The target is a MORN repeat-containing protein from Actinomycetes.

Target sequence: MRTRARVGIVAAMATVLVGATSTAAYADYYTSGCRNAYNDSGGLDCWVMFWKDGIALGGGEFHAYGEHLFAYDSWADGRGVYVGATWWEGSYKHSNGFKLTSGANTSRTLDLGNIPEGTSVTFTSCQTDDGALLNCRTQTARA

Starting nanobody (VHH), numbered sequentially along the chain: QVQLQESGGGLVQPGGSLRLSCAASGTTVRENSMGWYRQAPGKERELVASIFVSGGTAYAESVEGRFTISRDNVKNTLYLQMNSLKPEDTAMYYCRDLRHNSWGQGTQVTVSS

A model of the two together, with the target as the first chain:
Amino acid sequence: MRTRARVGIVAAMATVLVGATSTAAYADYYTSGCRNAYNDSGGLDCWVMFWKDGIALGGGEFHAYGEHLFAYDSWADGRGVYVGATWWEGSYKHSNGFKLTSGANTSRTLDLGNIPEGTSVTFTSCQTDDGALLNCRTQTARA
Amino acid sequence: QVQLQESGGGLVQPGGSLRLSCAASGTTVRENSMGWYRQAPGKERELVASIFVSGGTAYAESVEGRFTISRDNVKNTLYLQMNSLKPEDTAMYYCRDLRHNSWGQGTQVTVSS
Repeated sequence: MRTRARVGIVAAMATVLVGATSTAAYADYYTSGCRNAYNDSGGLDCWVMFWKDGIALGGGEFHAYGEHLFAYDSWADGRGVYVGATWWEGSYKHSNGFKLTSGANTSRTLDLGNIPEGTSVTFTSCQTDDGALLNCRTQTARA
Repeated sequence: QVQLQESGGGLVQPGGSLRLSCAASGTTVRENSMGWYRQAPGKERELVASIFVSGGTAYAESVEGRFTISRDNVKNTLYLQMNSLKPEDTAMYYCRDLRHNSWGQGTQVTVSS
């Protein structure tokens, strides 16, 4: 890297601060957690919510009861939300997920099908940007 | 069909408290992620607090420590307890069923001396 200030050499003639303005839509922190499922003995629900400047952008959830993924968007200019789940049944790896790219105040649920009780499920939620996954958070849930 | 009806708004002095209620029908507050949102004049509607299916909660930074979201599964009602109210909390407050993307009509909260 030629400069520490994130200014390009091409822009040296007019020192331009390029940095954070190009990423203003990225979350600057998340809140997340997992908790024993209320209606599914042995299940563990997990959730992630993305935030920017104190404003909720959206988030995702894994629900052990009904074995589904849920994503929602809470901000008009926010990026999309990705949710995904991966788990093993014996030697077979299963994976499913979706990107919620609809506008603000939308939501979607994906049914993962039957997952054996007690199966560890790797739950990942990310922001999306033109199909790319950003700011991903991964947690271990349980069906 | 999901129906959400908010109540409990009103005029209150700075530092005061209000409790908002959202009576739900056609949905179950225990089994769906729910949220409270607010919209001040000239601003975008923003999330204030969510309660997830698991019972976990999340709060906007501006209200954390002052507001508490909860639910009564018997009455099928979502609540927002608002303490230490500030003029900046003045807004129309809406209940949302996040799964069904359904909204109530809103209840006005005005914090003014």

All structures and binding outcomes described here are computed, not measured.

The first trial is L98->F, in the binder's CDR3. L98 rests against the target's F70 and Y72, and its backbone hydrogen-bonds to target S107. Predicted binding is improved, and the change is kept. F98 has the same partners, so the gain probably comes from a better fit of its broad, flat ring against the two aromatic side chains.

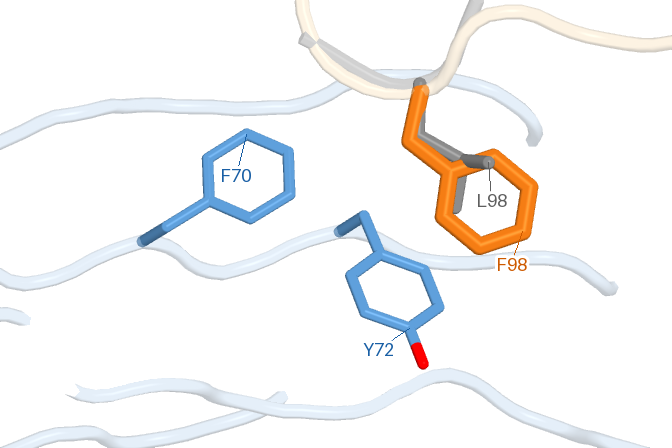
L98->F beside target F70 and Y72, with the old side chain in gray, the new one in orange and target residues in blue. Each close-up shows one of several predicted models, with close polar atoms joined by dashes; some don't hold up in repeat predictions, and the text doesn't count them.

The next trial is S33->T/R99->K. In CDR1, S33 hydrogen-bonds to target E61. In CDR3, R99 lies against target F70 and hydrogen-bonds to T109 and, through its backbone, to S107. The modelled interaction gets stronger, and both changes are carried forward. T33 keeps the bond to E61, while K99 keeps the F70 and S107 contacts but loses T109. Threonine may hold its hydroxyl more firmly in place, though the contacts offer no clear explanation and neither change can be credited alone.

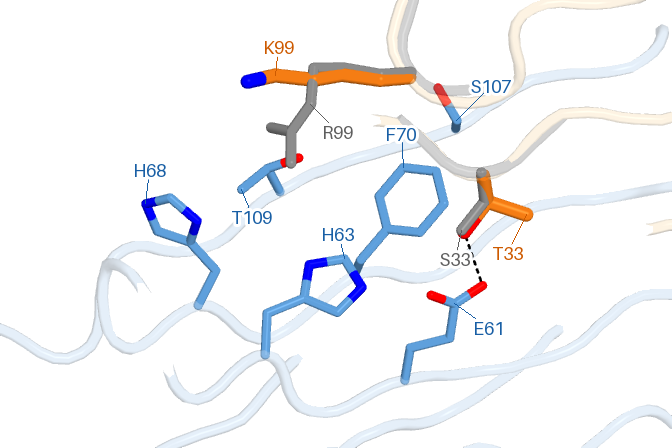
S33->T/R99->K, with target E61, F70, S107 and T109.

S54->Q/Y59->W alters CDR2, where S54 sits against target R35 and D45, and Y59 only grazes target W51. Predicted binding is greatly reduced, and the model cannot place the binder reliably. Both replacements are larger, so crowding is plausible, particularly where the serine already meets the target closely.

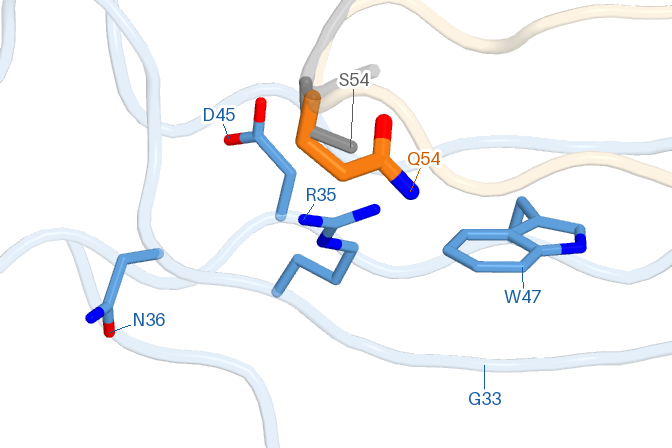
S54->Q, with target R35, D45 and W47.

G55->D/R96->L spans CDR2 and CDR3. The backbone of G55 hydrogen-bonds to target R35, while R96 bonds to the backbone of target D73 and T106 and leans on N105. The modelled interaction gets much weaker, with no dependable binding arrangement. Leucine cannot supply arginine's side-chain hydrogen bonds, and aspartate restricts a backbone that glycine leaves flexible. Either could be responsible.

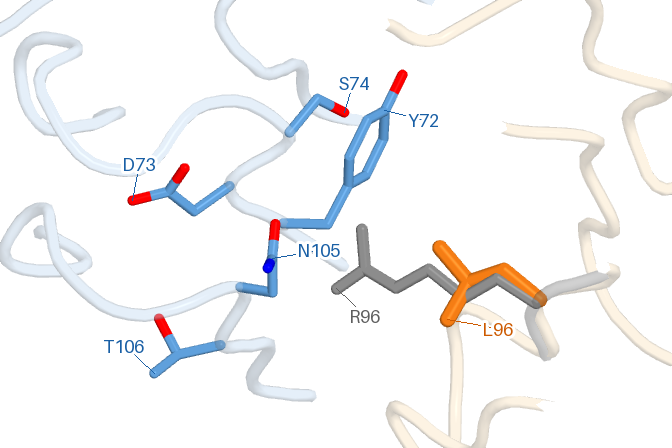
R96->L laid onto the earlier design's pose, with target D73, N105 and T106.

F52->I/S54->Q changes two CDR2 residues. F52 lies across target W47, M49 and E61, and S54 meets target R35 and D45. The result is a large reduction in predicted binding, and the binder's position becomes uncertain. Branched isoleucine may cover this patch less well than a ring. However, glutamine at 54 now appears in two much weaker variants and could account for the loss itself.

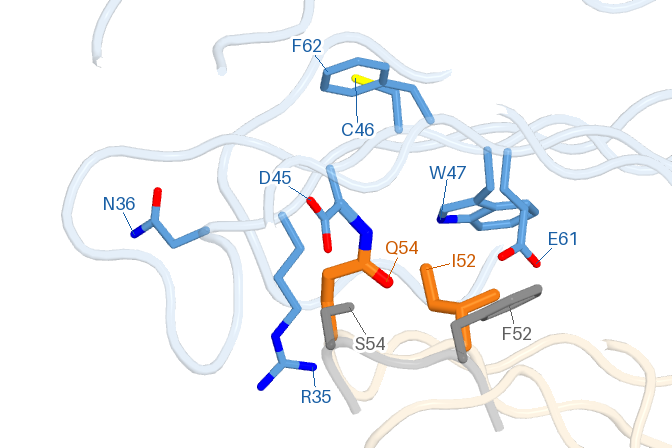
F52->I/S54->Q, with target R35, D45, W47 and E61.

In the trial R96->P/F98->M, both changes fall in CDR3. R96 bonds to the target backbone at D73 and T106 and touches N105, while F98 rests on target F70 and Y72. Predicted binding drops sharply. P96 makes no lasting contact, and M98 leaves the aromatic pair for target N105 and T106. The binder's K99 and N101 also lose their bonds to target S107 and N105. Proline's constrained backbone and the missing ring may both help unseat the loop.

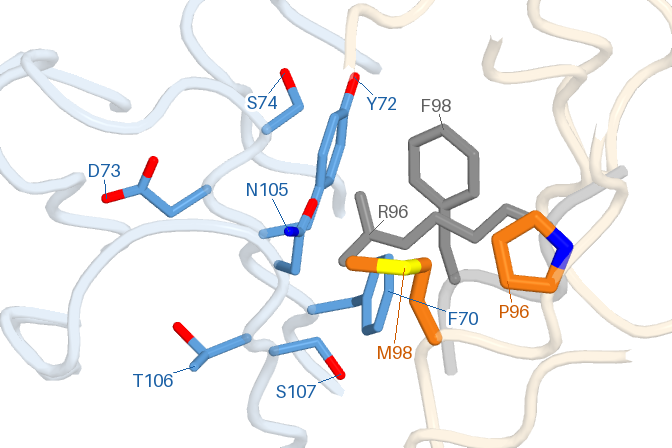
R96->P/F98->M, with target F70, Y72, D73, N105 and T106.

R30->L/N101->H involves CDR1 and CDR3. R30 touches and hydrogen-bonds to target Y38, and N101 sits against target N105, bonding to its backbone. The modelled interaction gets weaker. L30 still touches Y38 but cannot hydrogen-bond through its side chain. H101 keeps the N105 bond and extends to target T106 and S107, yet the binder's R96 loses its bond to target D73. The bulkier ring may shift CDR3, although the lost Y38 bond could matter as well.

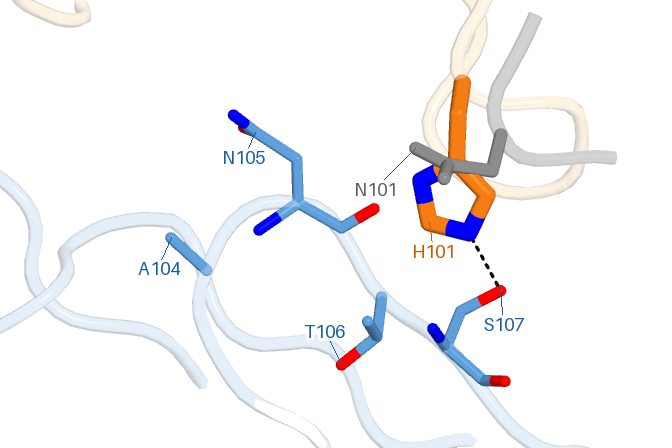
N101->H, with target N105, T106 and S107.

N32->T/N101->G also pairs CDR1 with CDR3. N32 has no consistent contact with the target, and N101 touches target N105 and bonds to its backbone. Predicted binding is greatly improved, and this becomes the best design so far. T32 just reaches target F70, and G101 bonds to N105 through its own backbone. The binder's R96 gains a salt bridge to target D73 and a hydrogen bond to N105, and its L47 gains contact with target W51. The framework residues Y37 and E44 let go of target S74 and W75. Removing the side chain at 101 may let CDR3 settle more favorably, but this trial does not separate the two changes.

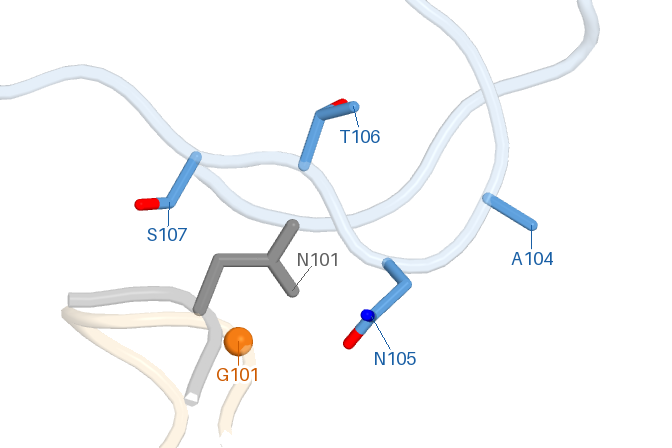
N101->G, with target N105, T106 and S107.

F52->A is tested alone, removing the CDR2 ring that covers target W47, M49 and E61. The modelled interaction gets far weaker. A52 retains only a faint contact with E61. The effect spreads: the binder's S54 and A60 stop packing against target R35 and W51, and the R96 salt bridge to target D73 breaks. The ring appears to bury a hydrophobic patch and to steady the binder as a whole.

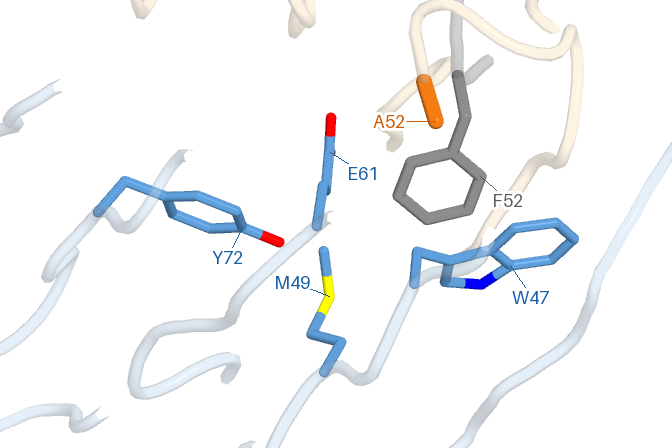
F52->A, with target W47, M49 and E61.

T33->G/F52->Y changes two binder residues that meet target E61. T33 hydrogen-bonds to it, and F52 lies against it and the neighboring W47 and M49. Predicted binding is strongly reduced, and no reliable complex emerges. Glycine removes the hydroxyl that bonds to the glutamate, while tyrosine adds one where there may be no room. Their separate costs are unknown.

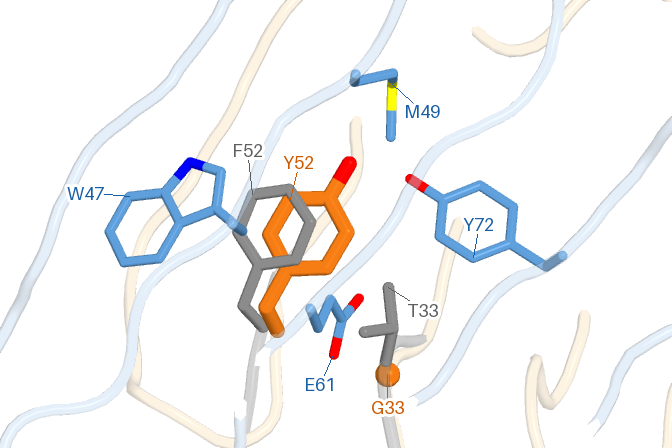
T33->G/F52->Y laid onto the earlier design's pose, with target W47, M49 and E61.

G101->S adds a small side chain to the CDR3 residue whose backbone bonds to target N105. Predicted binding is reduced. S101 bonds to the backbone of N105, but the binder's R96 loses its links to target D73 and N105, and its W103 loses a hydrogen bond to N105. Framework contacts with target S74 and W75 return. This partly reverses the shift seen when glycine came in, suggesting that even a small side chain here changes how the binder sits.

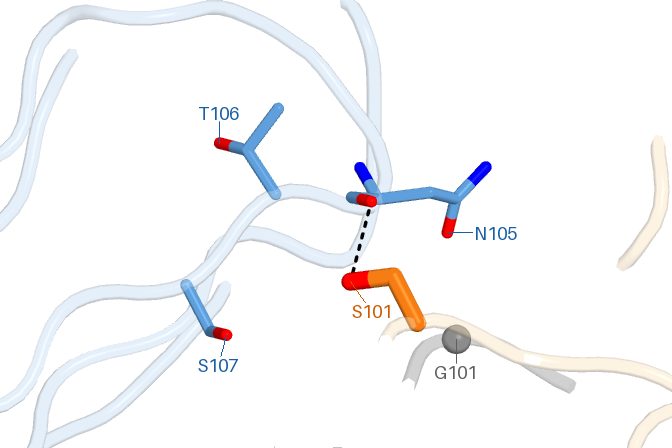
G101->S, with target N105, T106 and S107.

G55->E places an acid in CDR2, where the glycine lightly touches target R35. The modelled interaction weakens greatly. E55 forms no salt bridge and still only brushes R35, while the binder's S54 loses its backbone bond to that arginine. The turn may need glycine's backbone freedom, which would also fit the earlier result with aspartate. A nearby opposite charge does not guarantee an ion pair.

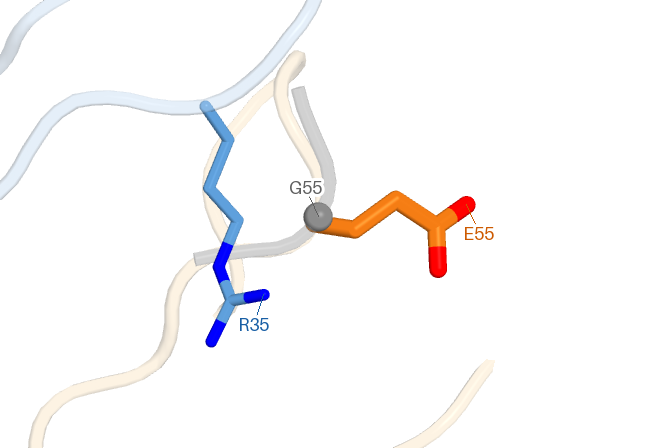
G55->E, with target R35.

The trial F52->M/R96->K keeps one position hydrophobic and the other positive. F52 covers target W47, M49 and E61, and R96 forms a salt bridge with target D73 and a hydrogen bond with N105. A steep fall in predicted binding follows. M52 no longer reaches M49, and K96 is left with only a marginal contact to N105. The binder's K99 and G101 lose their backbone bonds to the target too. Shape probably matters here: methionine lacks a flat face, and lysine lacks the forked tip that lets arginine engage two partners. The loss cannot be divided between them.

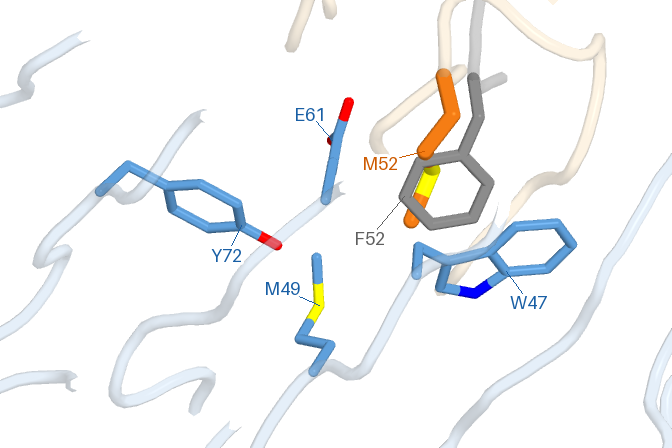
F52->M, with target W47, M49 and E61.

A58->T/K99->I introduces side chains that branch close to the backbone. In CDR2, A58 skims target T31 and W51, and in CDR3 the backbone of K99 bonds to target S107. Predicted binding is much reduced, and the model finds no trustworthy placement. Threonine may crowd the target surface, or isoleucine may disturb the backbone pairing that both arginine and lysine allow.

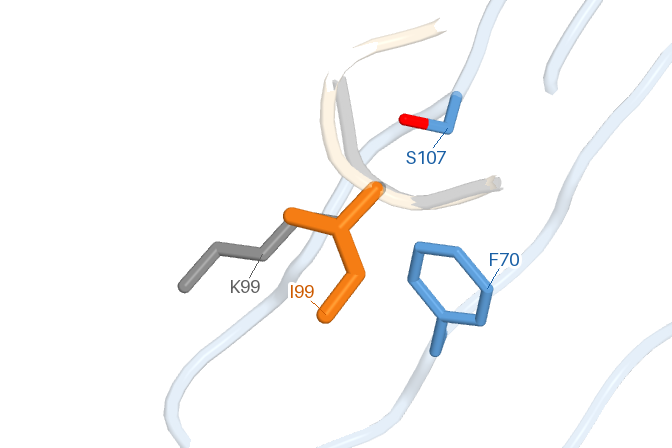
K99->I laid onto the earlier design's pose, with target F70 and S107.

S54->N enlarges the CDR2 residue that sits against target R35 and D45 and bonds to R35 through its backbone. The modelled interaction gets much weaker. N54 keeps these contacts and adds a bond to the backbone of R35. Across the interface, though, the binder's R96 loses its salt bridge to target D73, and its G101 and W103 lose their bonds to target N105. Accommodating a larger residue may move the binder at CDR3's expense, which is consistent with both glutamine variants.

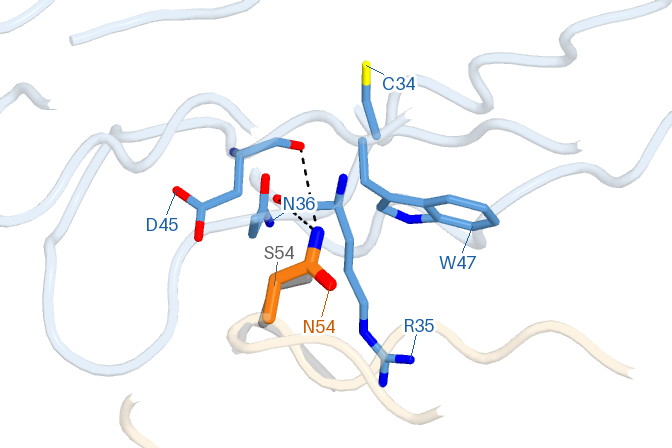
S54->N, with target R35, D45 and W47.

G101->D introduces a negative charge in CDR3, where the glycine backbone bonds to target N105. Predicted binding suffers a large reduction. D101 rests against target N105 and T106 without that bond. As with serine, the binder's R96 loses its links to target D73 and N105, and its W103 loses the bond to N105. Added bulk again seems to disturb this cluster, and the charge may explain why aspartate costs more than serine.

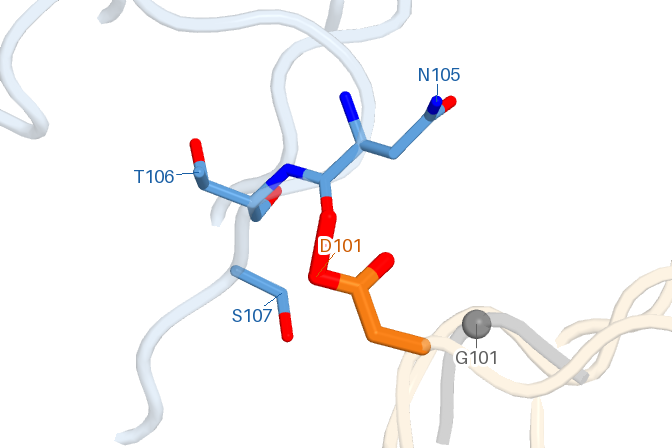
G101->D, with target N105, T106 and S107.

T32->V/G56->S changes two lightly engaged residues. In CDR1, T32 grazes target F70, and in CDR2, G56 grazes target R35 and W47. The modelled interaction becomes far weaker. V32 has no stable contact, and S56 presses against W47. The binder also loses the links from R96 to target D73, from G101 to N105 and from L47 to W51. Serine may nudge the binder out of position, or the threonine hydroxyl may have been supporting CDR1.

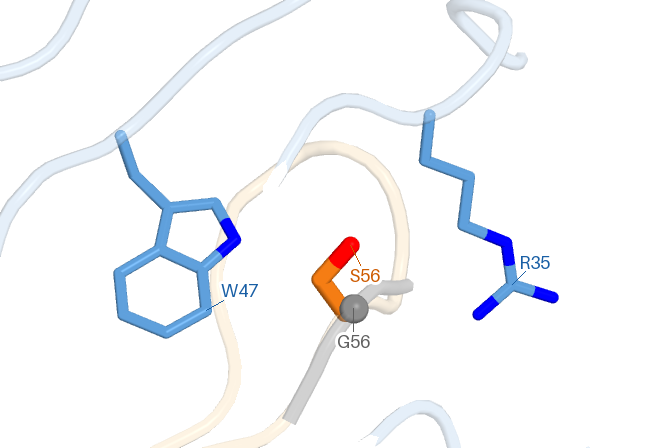
G56->S, with target R35 and W47.

T33->P/S50->D alters the CDR1 residue that hydrogen-bonds to target E61 and a CDR2 residue just touching target M49. Predicted binding is greatly reduced, leaving the binder without a well-defined position. Proline removes the hydroxyl and constrains the backbone, while aspartate brings a negative charge near hydrophobic M49 and acidic E61. Either change could explain the result.

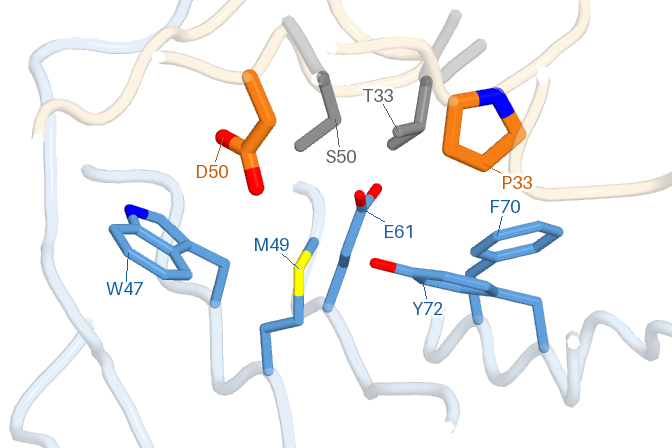
T33->P/S50->D, with target W47, M49, E61, F70 and Y72.

The best design overall carries N32->T/S33->T/L98->F/R99->K/N101->G. Its predicted binding is greatly improved over the starting nanobody, and its interface is modelled with confidence.

Final sequence: QVQLQESGGGLVQPGGSLRLSCAASGTTVRETTMGWYRQAPGKERELVASIFVSGGTAYAESVEGRFTISRDNVKNTLYLQMNSLKPEDTAMYYCRDFKHGSWGQGTQVTVSS

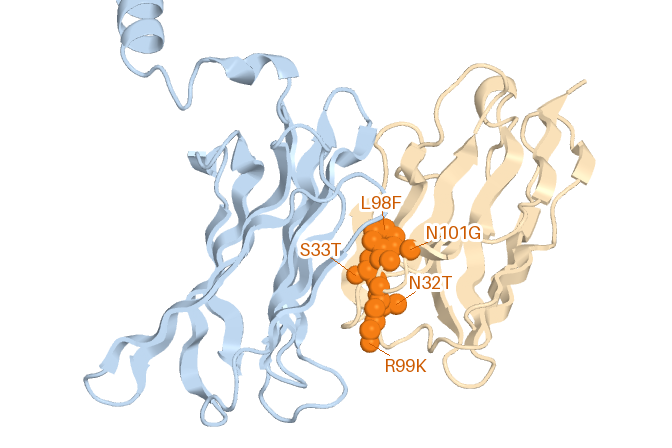
The final complex, with the target in pale blue, the binder in pale orange and the side chains that differ from the start as orange spheres.

The predictions favor a binder that covers two aromatic patches and secures them with well-placed polar contacts. Phenylalanine at binder position 52 suits target W47 and M49, and phenylalanine at 98 suits target F70 and Y72 better than leucine does. Framework L47 and A60 extend the hydrophobic contact to target W51. The favored polar residues are a small hydroxyl side chain at 33 for target E61, and arginine at 96 for target D73 and N105, with the binder's W103 also bonding to N105. Lysine at 99 is compatible with the backbone bond to target S107. The evidence for 33, 96 and 99 comes only from paired changes.

Small residues matter too. Single changes support serine at binder position 54 and glycine at 55, both beside target R35, and glycine at 101 beside target N105. The predictions argue against adding bulk or negative charge at 55 or 101, enlarging 54, or removing the ring at 52. They also discourage pursuing an extra local contact, or framework contact with target S74 and W75, at the cost of the CDR3 network around target D73 and N105.